# Comparing antibody variants against Csm2

The target is Csm2 from Pseudomonadota, a small subunit of type III CRISPR interference complexes.

Target sequence: MDLSKIKFPAEAGSGIFDSVAENAAKEIRDSKVNKKTQIRKFYDELIMWNERVQHSKISKEEKYIELEPFIKMLKAKVTYAKGRGHIDEKFQSIFNHCIDQIKDAKTLQHAKLFMEAVTGYSRELEK

Starting antibody Fv: VH: QVQLVQSGAEVKKPGASVKVSCKAFGYTFEEYGIHWVRQAPGQGLEWVGWINTFMRFTNYAQKFQGRVTMTRDTSISTAYMELSRLRSDDTAVYYCARSEDFTLTMDIWGQGTMVTVSS VL: DIQMTQSPSSVSASVGDRVTIACRASESISKFLNWYQQRPGKAPQLLIYAASDLESGVPSRFSGSGSGTDFTLTINSLQPEDFATYYCQQSFRLPLTFGGGTKLEIK

Backbone model:
């Protein structure tokens, strides 16, 4: 898929949380390499980092700065998982592109929303 | 089967140091951080610190800052806690436990290592 | 640091009873609260994470509830193996902190 369609912050009319997310889910699902438990693990971790930022008593931006090393470390973890054969290059490319566009609490939330949309479409494809 | 196996009991004198090991089995060691939690006889649980096994980040409870060092060796799937300048009130069972970095939830615990500090 | 307060410090109960243990955080921790069971002479074991999610292999008679500052562990139909000490632990931020524990004793 064209990764440039995945852009944070999301623009109105971009289809990023619907048609683009659906296409990402199909590309990830079509792989015979991607282990469902590994994919789910990466989605869940990103979602939980966002929850920690959004529920912070200090400003969300101060909390984002504190947690940014762990959020960016996901790229290294995905690369490690690919090297072990748990996920493929398509998942790595899509996921790391999303992480690369996170720069603040707002773009983190958009990345989380994108991953939730991808997860939702992945469940439909399994049925 | 997933488990953490710790080194044996230690008896130390005040002022000495102790190094406790925690070896992981049955899972990819680098995917989980290691926490150290202690329990003095008859007392509750006290968090000592944590090491991120993937990137070597550490975080220590303030009362142990400057006296504790947490390390790991990924080639043998082993984490270590070294506590220096031991005092009698450091007498406790020391547990290692694994967690995912983002959950901070200790789902698998080692069997514990009794460290006794007496003169 | 986030202080965790458990009550009661001990409770006596009979097999078949329903027992409720409370845990309060000094500030909001959202749903980031875990419950552990520790049998005498053993390491703690995870029962519940994220306030209400049962760890794999934990009997359904255990349940957790709450969010924010007030949390509850409930044991329905107490069994002989449930006599132990229970700890809550906030997983919201470092340093991690535990409640003081609740010892559940046979009446």
């Amino acid at each position: 898929m064209d990764l440039s369609k995945i852009k944070f912050p999301a623009e109105a009319g971009s289809g990023i949380f619907d048609s683009v997310a659906e296409n990402a889910a199909k590309e990830i699902r079509d792989s015979k390499v991607n282990k469902k438990t590994q994919i789910r693990k990466f989605y869940d971790e990103l979602i939980m980092w966002n929850e920690r930022v959004q529920h912070s008593k200090i400003s969300k931006e101060e909390k984002y700065i504190e947690l940014e090393p762990f959020i960016k470390m996901l790229k290294a973890k995905v690369t490690y998982a690919k090297g072990r054969g748990h996920i493929d290059e398509k998942f790595q490319s899509i996921f790391n592109h999303c992480i690369d566009q996170i720069k603040d609490a707002k773009t983190l939330q958009h990345a989380k929303l994108f991953m939730e949309a991808v997860t939702g479409y992945s469940r439909e494809l399994e049925k | 089967q997933v488990q953490l196996v710790q080194s044996g009991a230690e008896v130390k004198k005040p002022g000495a140091s102790v190094k406790v090991s925690c070896k992981a089995f049955g899972y990819t060691f680098e995917e989980y951080g290691i926490h150290w939690v202690r329990q003095a006889p008859g007392q509750g649980l006290e968090w000592v610190g944590w090491i991120n096994t993937f990137m070597r980040f550490t975080n220590y409870a303030q009362k142990f800052q400057g006296r504790v060092t947490m390390t790991r060796d990924t080639s043998i799937s082993t984490a270590y806690m070294e506590l220096s300048r031991l005092r009698s009130d450091d007498t406790a069972v020391y547990y290692c436990a694994r967690s995912e970095d983002f959950t901070l939830t200790m789902d698998i615990w080692g069997q514990g290592t009794m460290v006794t500090v007496s003169s | 640091d986030i202080q965790m307060t458990q009550s009661p410090s001990s409770v006596s109960a009979s097999v078949g009873d329903r027992v409720t243990i409370a845990c309060r955080a000094s500030e909001s921790i959202s749903k980031f609260l875990n419950w552990y069971q520790q049998r005498p002479g053993k390491a703690p074991q995870l029962l519940i994470y994220a306030a209400s999610d049962l760890e794999s292999g934990v009997p359904s008679r255990f349940s957790g509830s709450g969010s924010g500052t007030d949390f509850t562990l409930t044991i329905n139909s107490l069994q002989p193996e449930d006599f132990a000490t229970y700890y809550c632990q906030q997983s919201f931020r470092l340093p991690l902190t535990f409640g003081g524990g609740t010892k559940l004793e046979i009446k």

The site is mostly helical. It mixes nonpolar target residues, such as Met48, Phe70 and Met73, with charged ones, such as Lys41, Arg52 and Lys77. Numbering runs sequentially along each chain, without an antibody numbering scheme.

All structures and effects on binding here are computed, not measured. Each step is compared with the working design, the best variant so far.

## Step 1: heavy-chain Asn52→Ile and Met55→Val

Q: How does this pair look for binding?

A: Very promising: predicted binding improves greatly, and both changes enter the working design.

Heavy-chain Asn52 only grazes target Met73, whereas Ile rests against both Met73 and Phe70. Heavy-chain Val55 keeps its predecessor's contact with target Met73. Better nonpolar coverage of this patch probably helps, though neither change is tested alone.

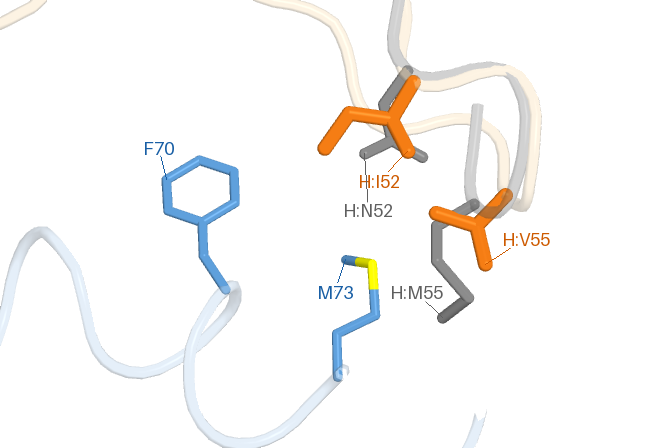
Heavy-chain Asn52→Ile and Met55→Val beside target Phe70 and Met73, with old side chains gray, new ones orange and target residues blue. These views use one predicted model apiece and draw its polar contacts as dashes; some don't hold up in repeat predictions, and the text doesn't count them.

## Step 2: heavy-chain Ile52→Thr and Phe54→Ile, light-chain Ser91→Glu

Q: Would you expect these changes to loosen the binder's hold?

A: Yes, the predicted hold loosens sharply, and they are dropped.

In the working design, heavy-chain Ile52 covers target Phe70 and Met73, and heavy-chain Phe54 lies against target Ala76, Lys77 and Tyr80. The light-chain Ser91 backbone hydrogen-bonds to target Arg52. The variant cannot be placed reliably, so its contacts are unknown.

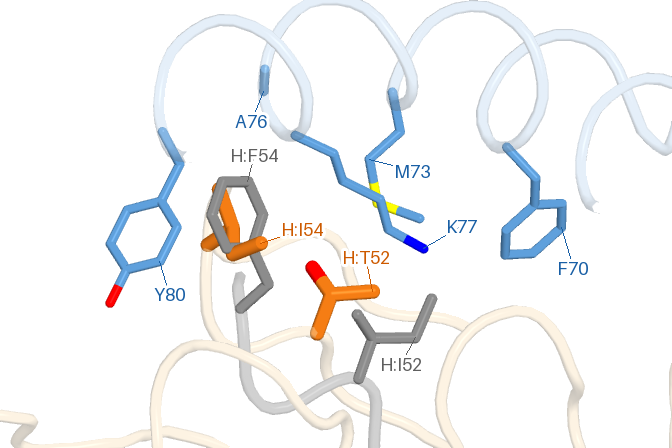
Heavy-chain Phe54→Ile and Ile52→Thr with target Phe70, Met73, Ala76, Lys77 and Tyr80.

## Step 3: heavy-chain Phe57→Ile, light-chain Ser91→Tyr

Q: Is this variant predicted to improve on the working design?

A: No, it falls far behind and is set aside.

Heavy-chain Phe57 normally meets target Phe70, but no dependable arrangement emerges for the variant. A bulky residue at light-chain position 91 might crowd target Arg52, although the heavy-chain change could also be responsible.

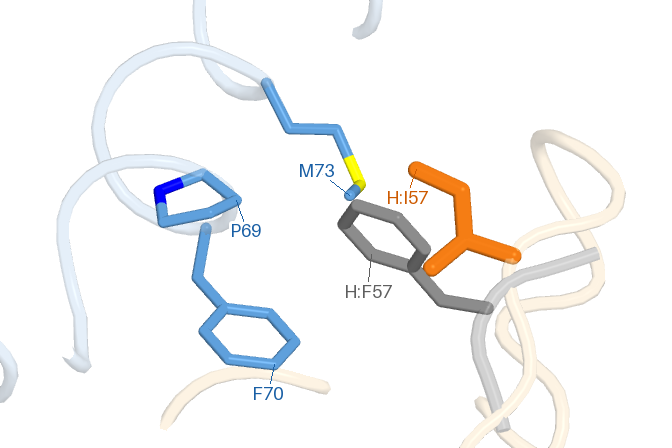
Heavy-chain Phe57→Ile with target Pro69, Phe70 and Met73.

## Step 4: heavy-chain Phe54→Tyr

Q: What is the call on this change: keep, cut or indifferent?

A: Cut; predicted binding worsens greatly.

Tyr adds only a hydroxyl to the ring that sits against target Ala76, Lys77 and Tyr80. That spot may lack room or a partner for a polar group, but there is no trustworthy model of the variant complex to check.

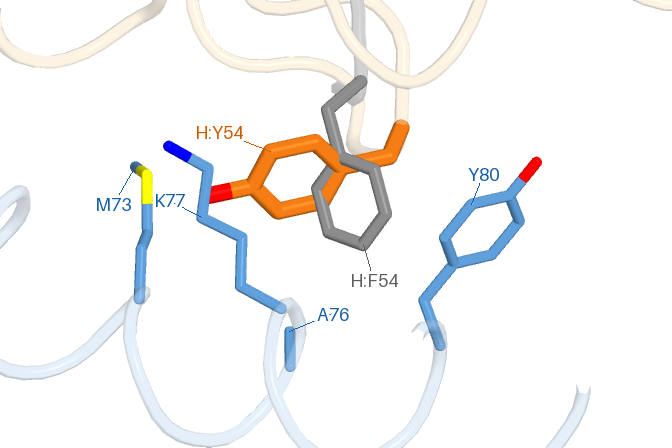
Heavy-chain Phe54→Tyr with target Met73, Ala76, Lys77 and Tyr80.

## Step 5: heavy-chain Thr28→Gln and Thr103→Lys

Q: Is this pair bad news for binding?

A: Yes, predicted binding suffers, and both threonines stay.

Heavy-chain Gln28 retains the hydrogen bond to target Arg84 and adds packing there. Heavy-chain Lys103 gives up threonine's contact with target Met48 and merely brushes Arg52. Heavy-chain Glu31 gains a salt bridge to target Lys41, but heavy-chain Asp101 approaches the similarly negative target Glu45. Lost packing and repulsion may outweigh the gains.

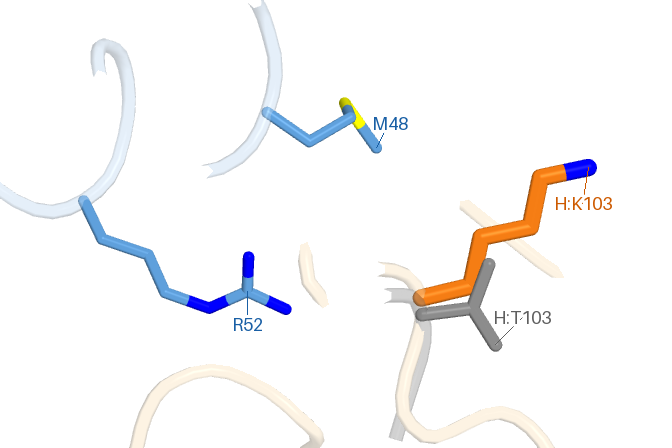
Heavy-chain Thr103→Lys with target Met48 and Arg52.

## Step 6: light-chain Arg93→Ser

Q: If we swap in Ser, does the binder hold on any differently?

A: Yes, it is predicted to hold on better, and the change carries forward.

Light-chain Arg93 puts a positive charge near target Lys63. Ser hydrogen-bonds to that lysine instead, plausibly turning repulsion into attraction. Neighbouring light-chain Leu94 also settles against target Phe70.

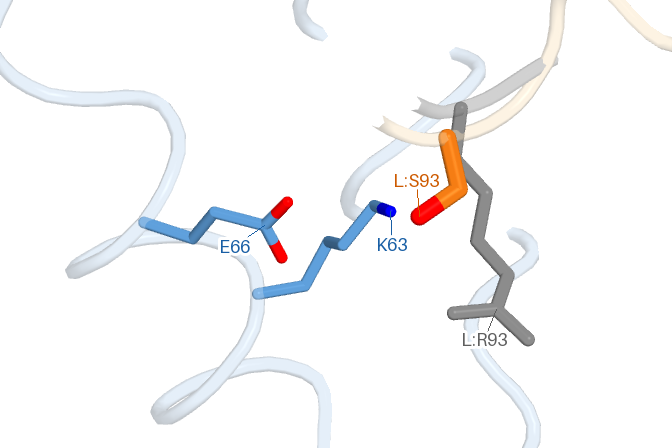
Light-chain Arg93→Ser with target Lys63 and Glu66.

## Step 7: heavy-chain Phe57→Met, light-chain Ser30→Thr and Glu55→Gln

Q: How does this trio look for binding?

A: Promising: modelled binding improves, and all three join the working design.

Heavy-chain Met57 covers target Phe70 and Met73 as Phe does, and light-chain Thr30 retains the contact with target His55. Light-chain position 55 has no stable contact either way.

The additions lie elsewhere: heavy-chain Phe102 reaches target Lys41, while light-chain Glu27 and Phe92 reach target Lys57 and Ser56, respectively. This suggests a subtly better fit, which cannot be credited to any one change.

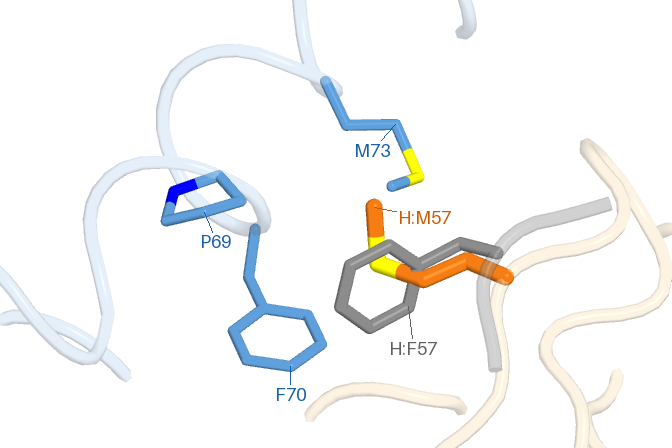
Heavy-chain Phe57→Met with target Pro69, Phe70 and Met73.

## Step 8: light-chain Phe92→Gln

Q: Would you expect Gln here to loosen the hold?

A: Yes, the computed hold is much looser, so Phe stays.

Light-chain Phe92 lies across target Arg52, His55 and Ser56, and its backbone hydrogen-bonds to that arginine. Gln keeps only the packing against the arginine. The broad ring probably both covers this surface and positions the backbone.

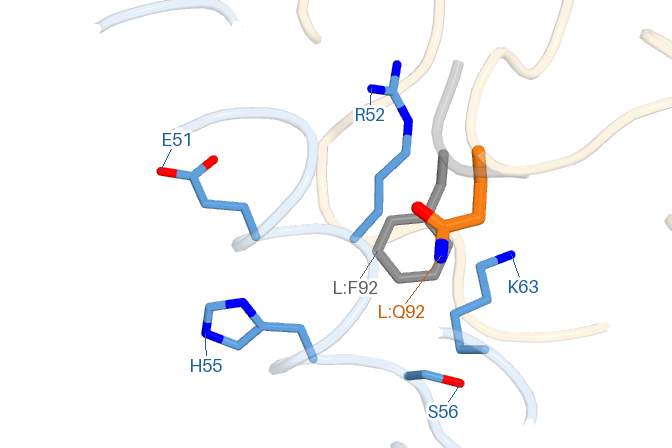
Light-chain Phe92→Gln with target Arg52, His55 and Ser56.

## Step 9: heavy-chain Glu31→Pro

Q: Is the Pro variant predicted to be an improvement?

A: No, it is a large setback and is discarded.

Heavy-chain Glu31 only skims target Lys41, and Pro only skims target Tyr80. Elsewhere, heavy-chain Phe102 loses target Lys41, and light-chain Phe92 loses target Ser56. Proline's constrained backbone may reshape the loop and shift the wider interface.

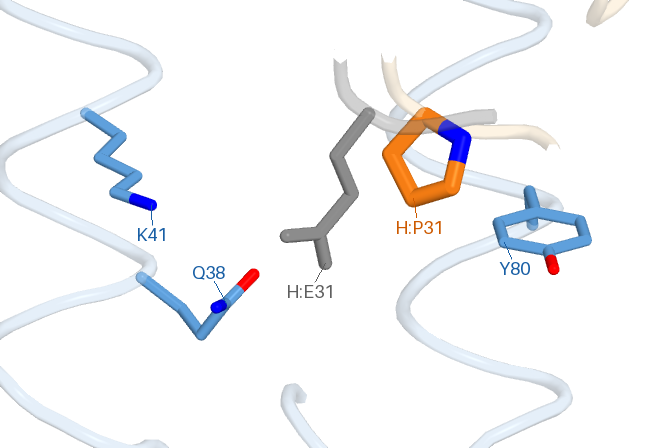
Heavy-chain Glu31→Pro with target Gln38, Lys41 and Tyr80.

## Step 10: heavy-chain Thr28→Glu and Glu30→Trp

Q: Keep, cut or indifferent on this pair?

A: Indifferent; predicted binding is about flat, and the working design stands.

Heavy-chain position 28 has marginal contact with target Arg84 before and after. Heavy-chain Trp30 leans on target Tyr80, which Glu hardly reaches, yet the pair brings no clear benefit.

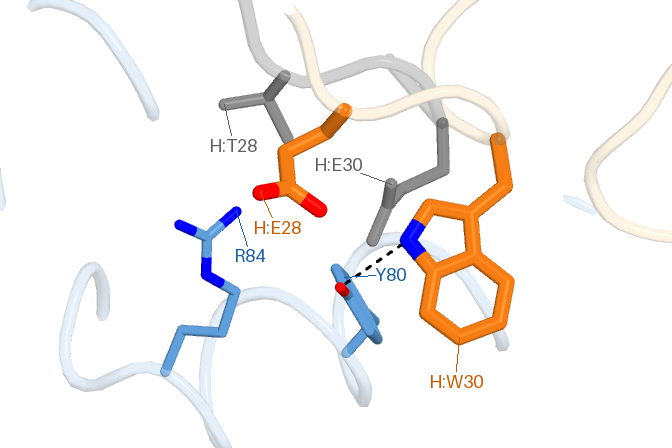
Heavy-chain Thr28→Glu and Glu30→Trp with target Tyr80 and Arg84.

## Step 11: heavy-chain Leu104→Ile

Q: Frankly, is this swap bad news?

A: Yes, computed binding suffers, so Leu remains.

Both side chains make only glancing contact with target Arg52, so the contacts do not explain the decline.

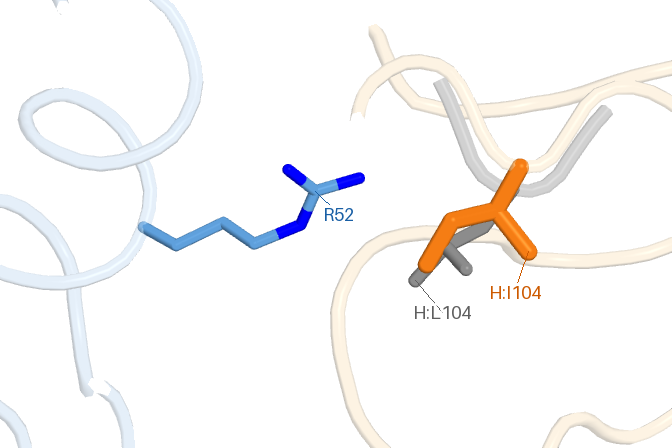
Heavy-chain Leu104→Ile with target Arg52.

## Step 12: heavy-chain Ile52→Asp and Phe102→Tyr, light-chain Phe92→Tyr

Q: With these swapped in, does the binder hold on differently?

A: Yes, its predicted hold is far weaker, and none is kept.

Heavy-chain Asp52 loses target Phe70 and places a charge against nonpolar Met73. Heavy-chain Tyr102 preserves most contacts but loses target Lys41. Light-chain Tyr92 trades target His55 and Ser56 for Lys63 and a hydrogen bond to the target Arg52 backbone. Burying Asp may be costly, but the three effects cannot be separated.

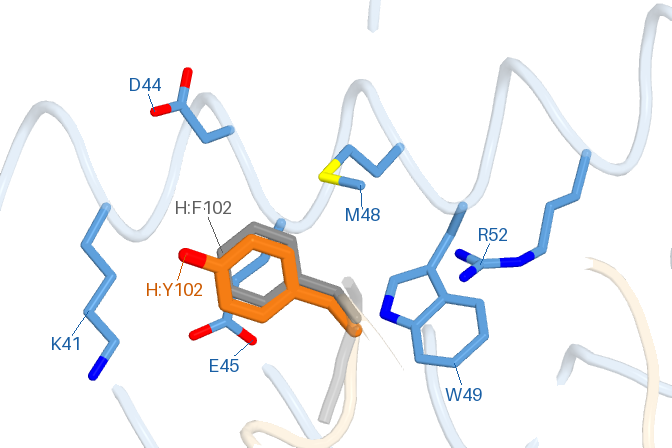
Heavy-chain Phe102→Tyr with target Lys41, Asp44, Glu45, Met48, Trp49 and Arg52.

## Step 13: heavy-chain Trp50→Val, light-chain Leu94→Asp

Q: How do these two look for binding?

A: Very poor; predicted binding deteriorates steeply, and both are dropped.

Heavy-chain Trp50 rests on target Phe70, and light-chain Leu94 lightly touches target Glu66 and Phe70. Neither replacement makes a lasting contact, and packing on target Met48, Ser56 and Met73 thins elsewhere. Val may leave a gap, while Asp may repel target Glu66.

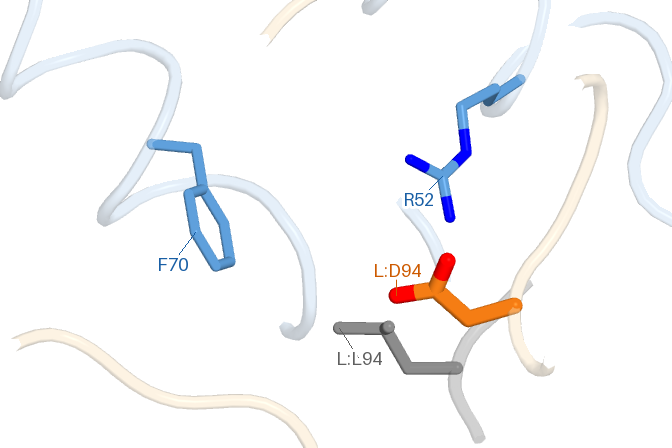
Light-chain Leu94→Asp with target Arg52 and Phe70.

## Step 14: heavy-chain Ile52→Asp, Val55→Phe and Arg56→Gly

Q: Would you expect this combination to loosen the hold?

A: Yes, the modelled hold loosens, and the working design is unchanged.

Heavy-chain Asp52 again loses target Phe70. Heavy-chain Phe55 keeps target Met73 and adds Ala76, while heavy-chain position 56 has no consistent contact as Arg or Gly. The extra packing may be too little to offset a charge on the nonpolar patch.

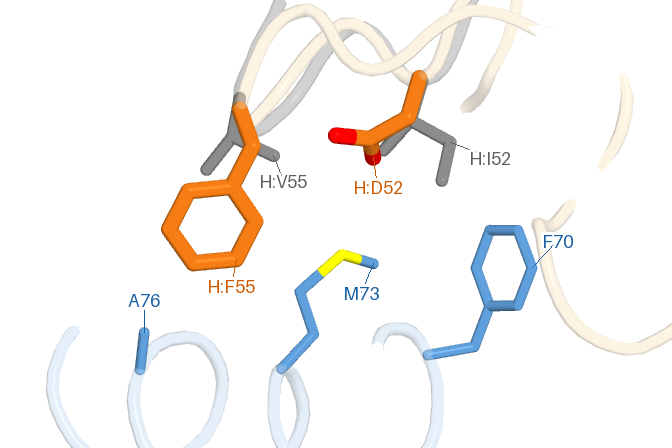
Heavy-chain Val55→Phe and Ile52→Asp with target Phe70, Met73 and Ala76.

## Step 15: heavy-chain Phe54→Leu and Phe102→Arg

Q: Is this variant predicted to beat the working design?

A: No, it is roughly equal and is not adopted.

Heavy-chain Leu54 preserves contact with target Ala76, Lys77 and Tyr80. Heavy-chain Arg102 forms a salt bridge with target Asp44 but loses Met48, Trp49 and the hydrogen bond to Arg52. The salt bridge between heavy-chain Glu100 and target Lys41 also goes, while heavy-chain Trp50 picks up target Trp49. Gains and losses may cancel.

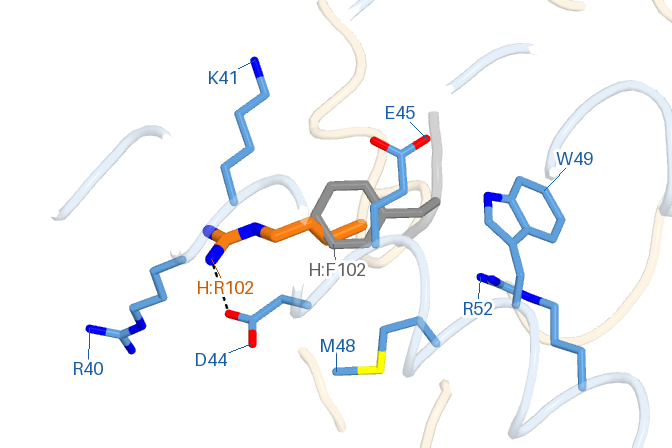
Heavy-chain Phe102→Arg with target Lys41, Asp44, Glu45, Met48, Trp49 and Arg52.

## The best design and what Csm2 wants

The step 7 design is best overall, with far better predicted binding than the start. It carries heavy-chain Asn52→Ile, Met55→Val and Phe57→Met, plus light-chain Ser30→Thr, Glu55→Gln and Arg93→Ser.

Final sequence: VH: QVQLVQSGAEVKKPGASVKVSCKAFGYTFEEYGIHWVRQAPGQGLEWVGWIITFVRMTNYAQKFQGRVTMTRDTSISTAYMELSRLRSDDTAVYYCARSEDFTLTMDIWGQGTMVTVSS VL: DIQMTQSPSSVSASVGDRVTIACRASESITKFLNWYQQRPGKAPQLLIYAASDLQSGVPSRFSGSGSGTDFTLTINSLQPEDFATYYCQQSFSLPLTFGGGTKLEIK

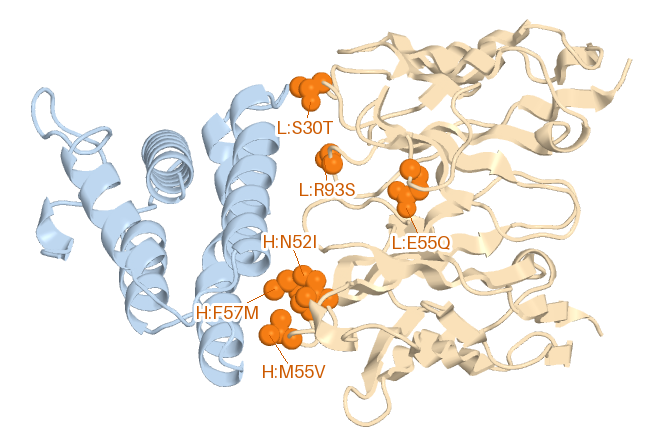
The final complex, with the target pale blue, the binder pale orange and side chains that differ from the start as orange spheres.

The predictions favor nonpolar cover over target Phe70 and Met73, supplied by heavy-chain Trp50, Ile52, Val55 and Met57. Against target Ala76, Lys77 and Tyr80, they favor Phe at heavy-chain position 54, with Leu tolerated in the one pairing tried.

Around target Met48 and Arg52, the favored design packs heavy-chain Phe102 and Thr103 and light-chain Phe32 and Phe92, with backbone hydrogen bonds to the arginine. Target lysines get acidic or neutral polar partners: heavy-chain Glu100 for Lys41, heavy-chain Asp101 for Lys77 and light-chain Ser93 for Lys63.

On single changes, the predictions argue against heavy-chain Tyr54, Pro31 and Ile104, and light-chain Gln92 and Arg93. From combined changes only, they also caution against polar residues at heavy-chain position 52, larger residues at light-chain position 91, and stripping nonpolar side chains from around target Phe70.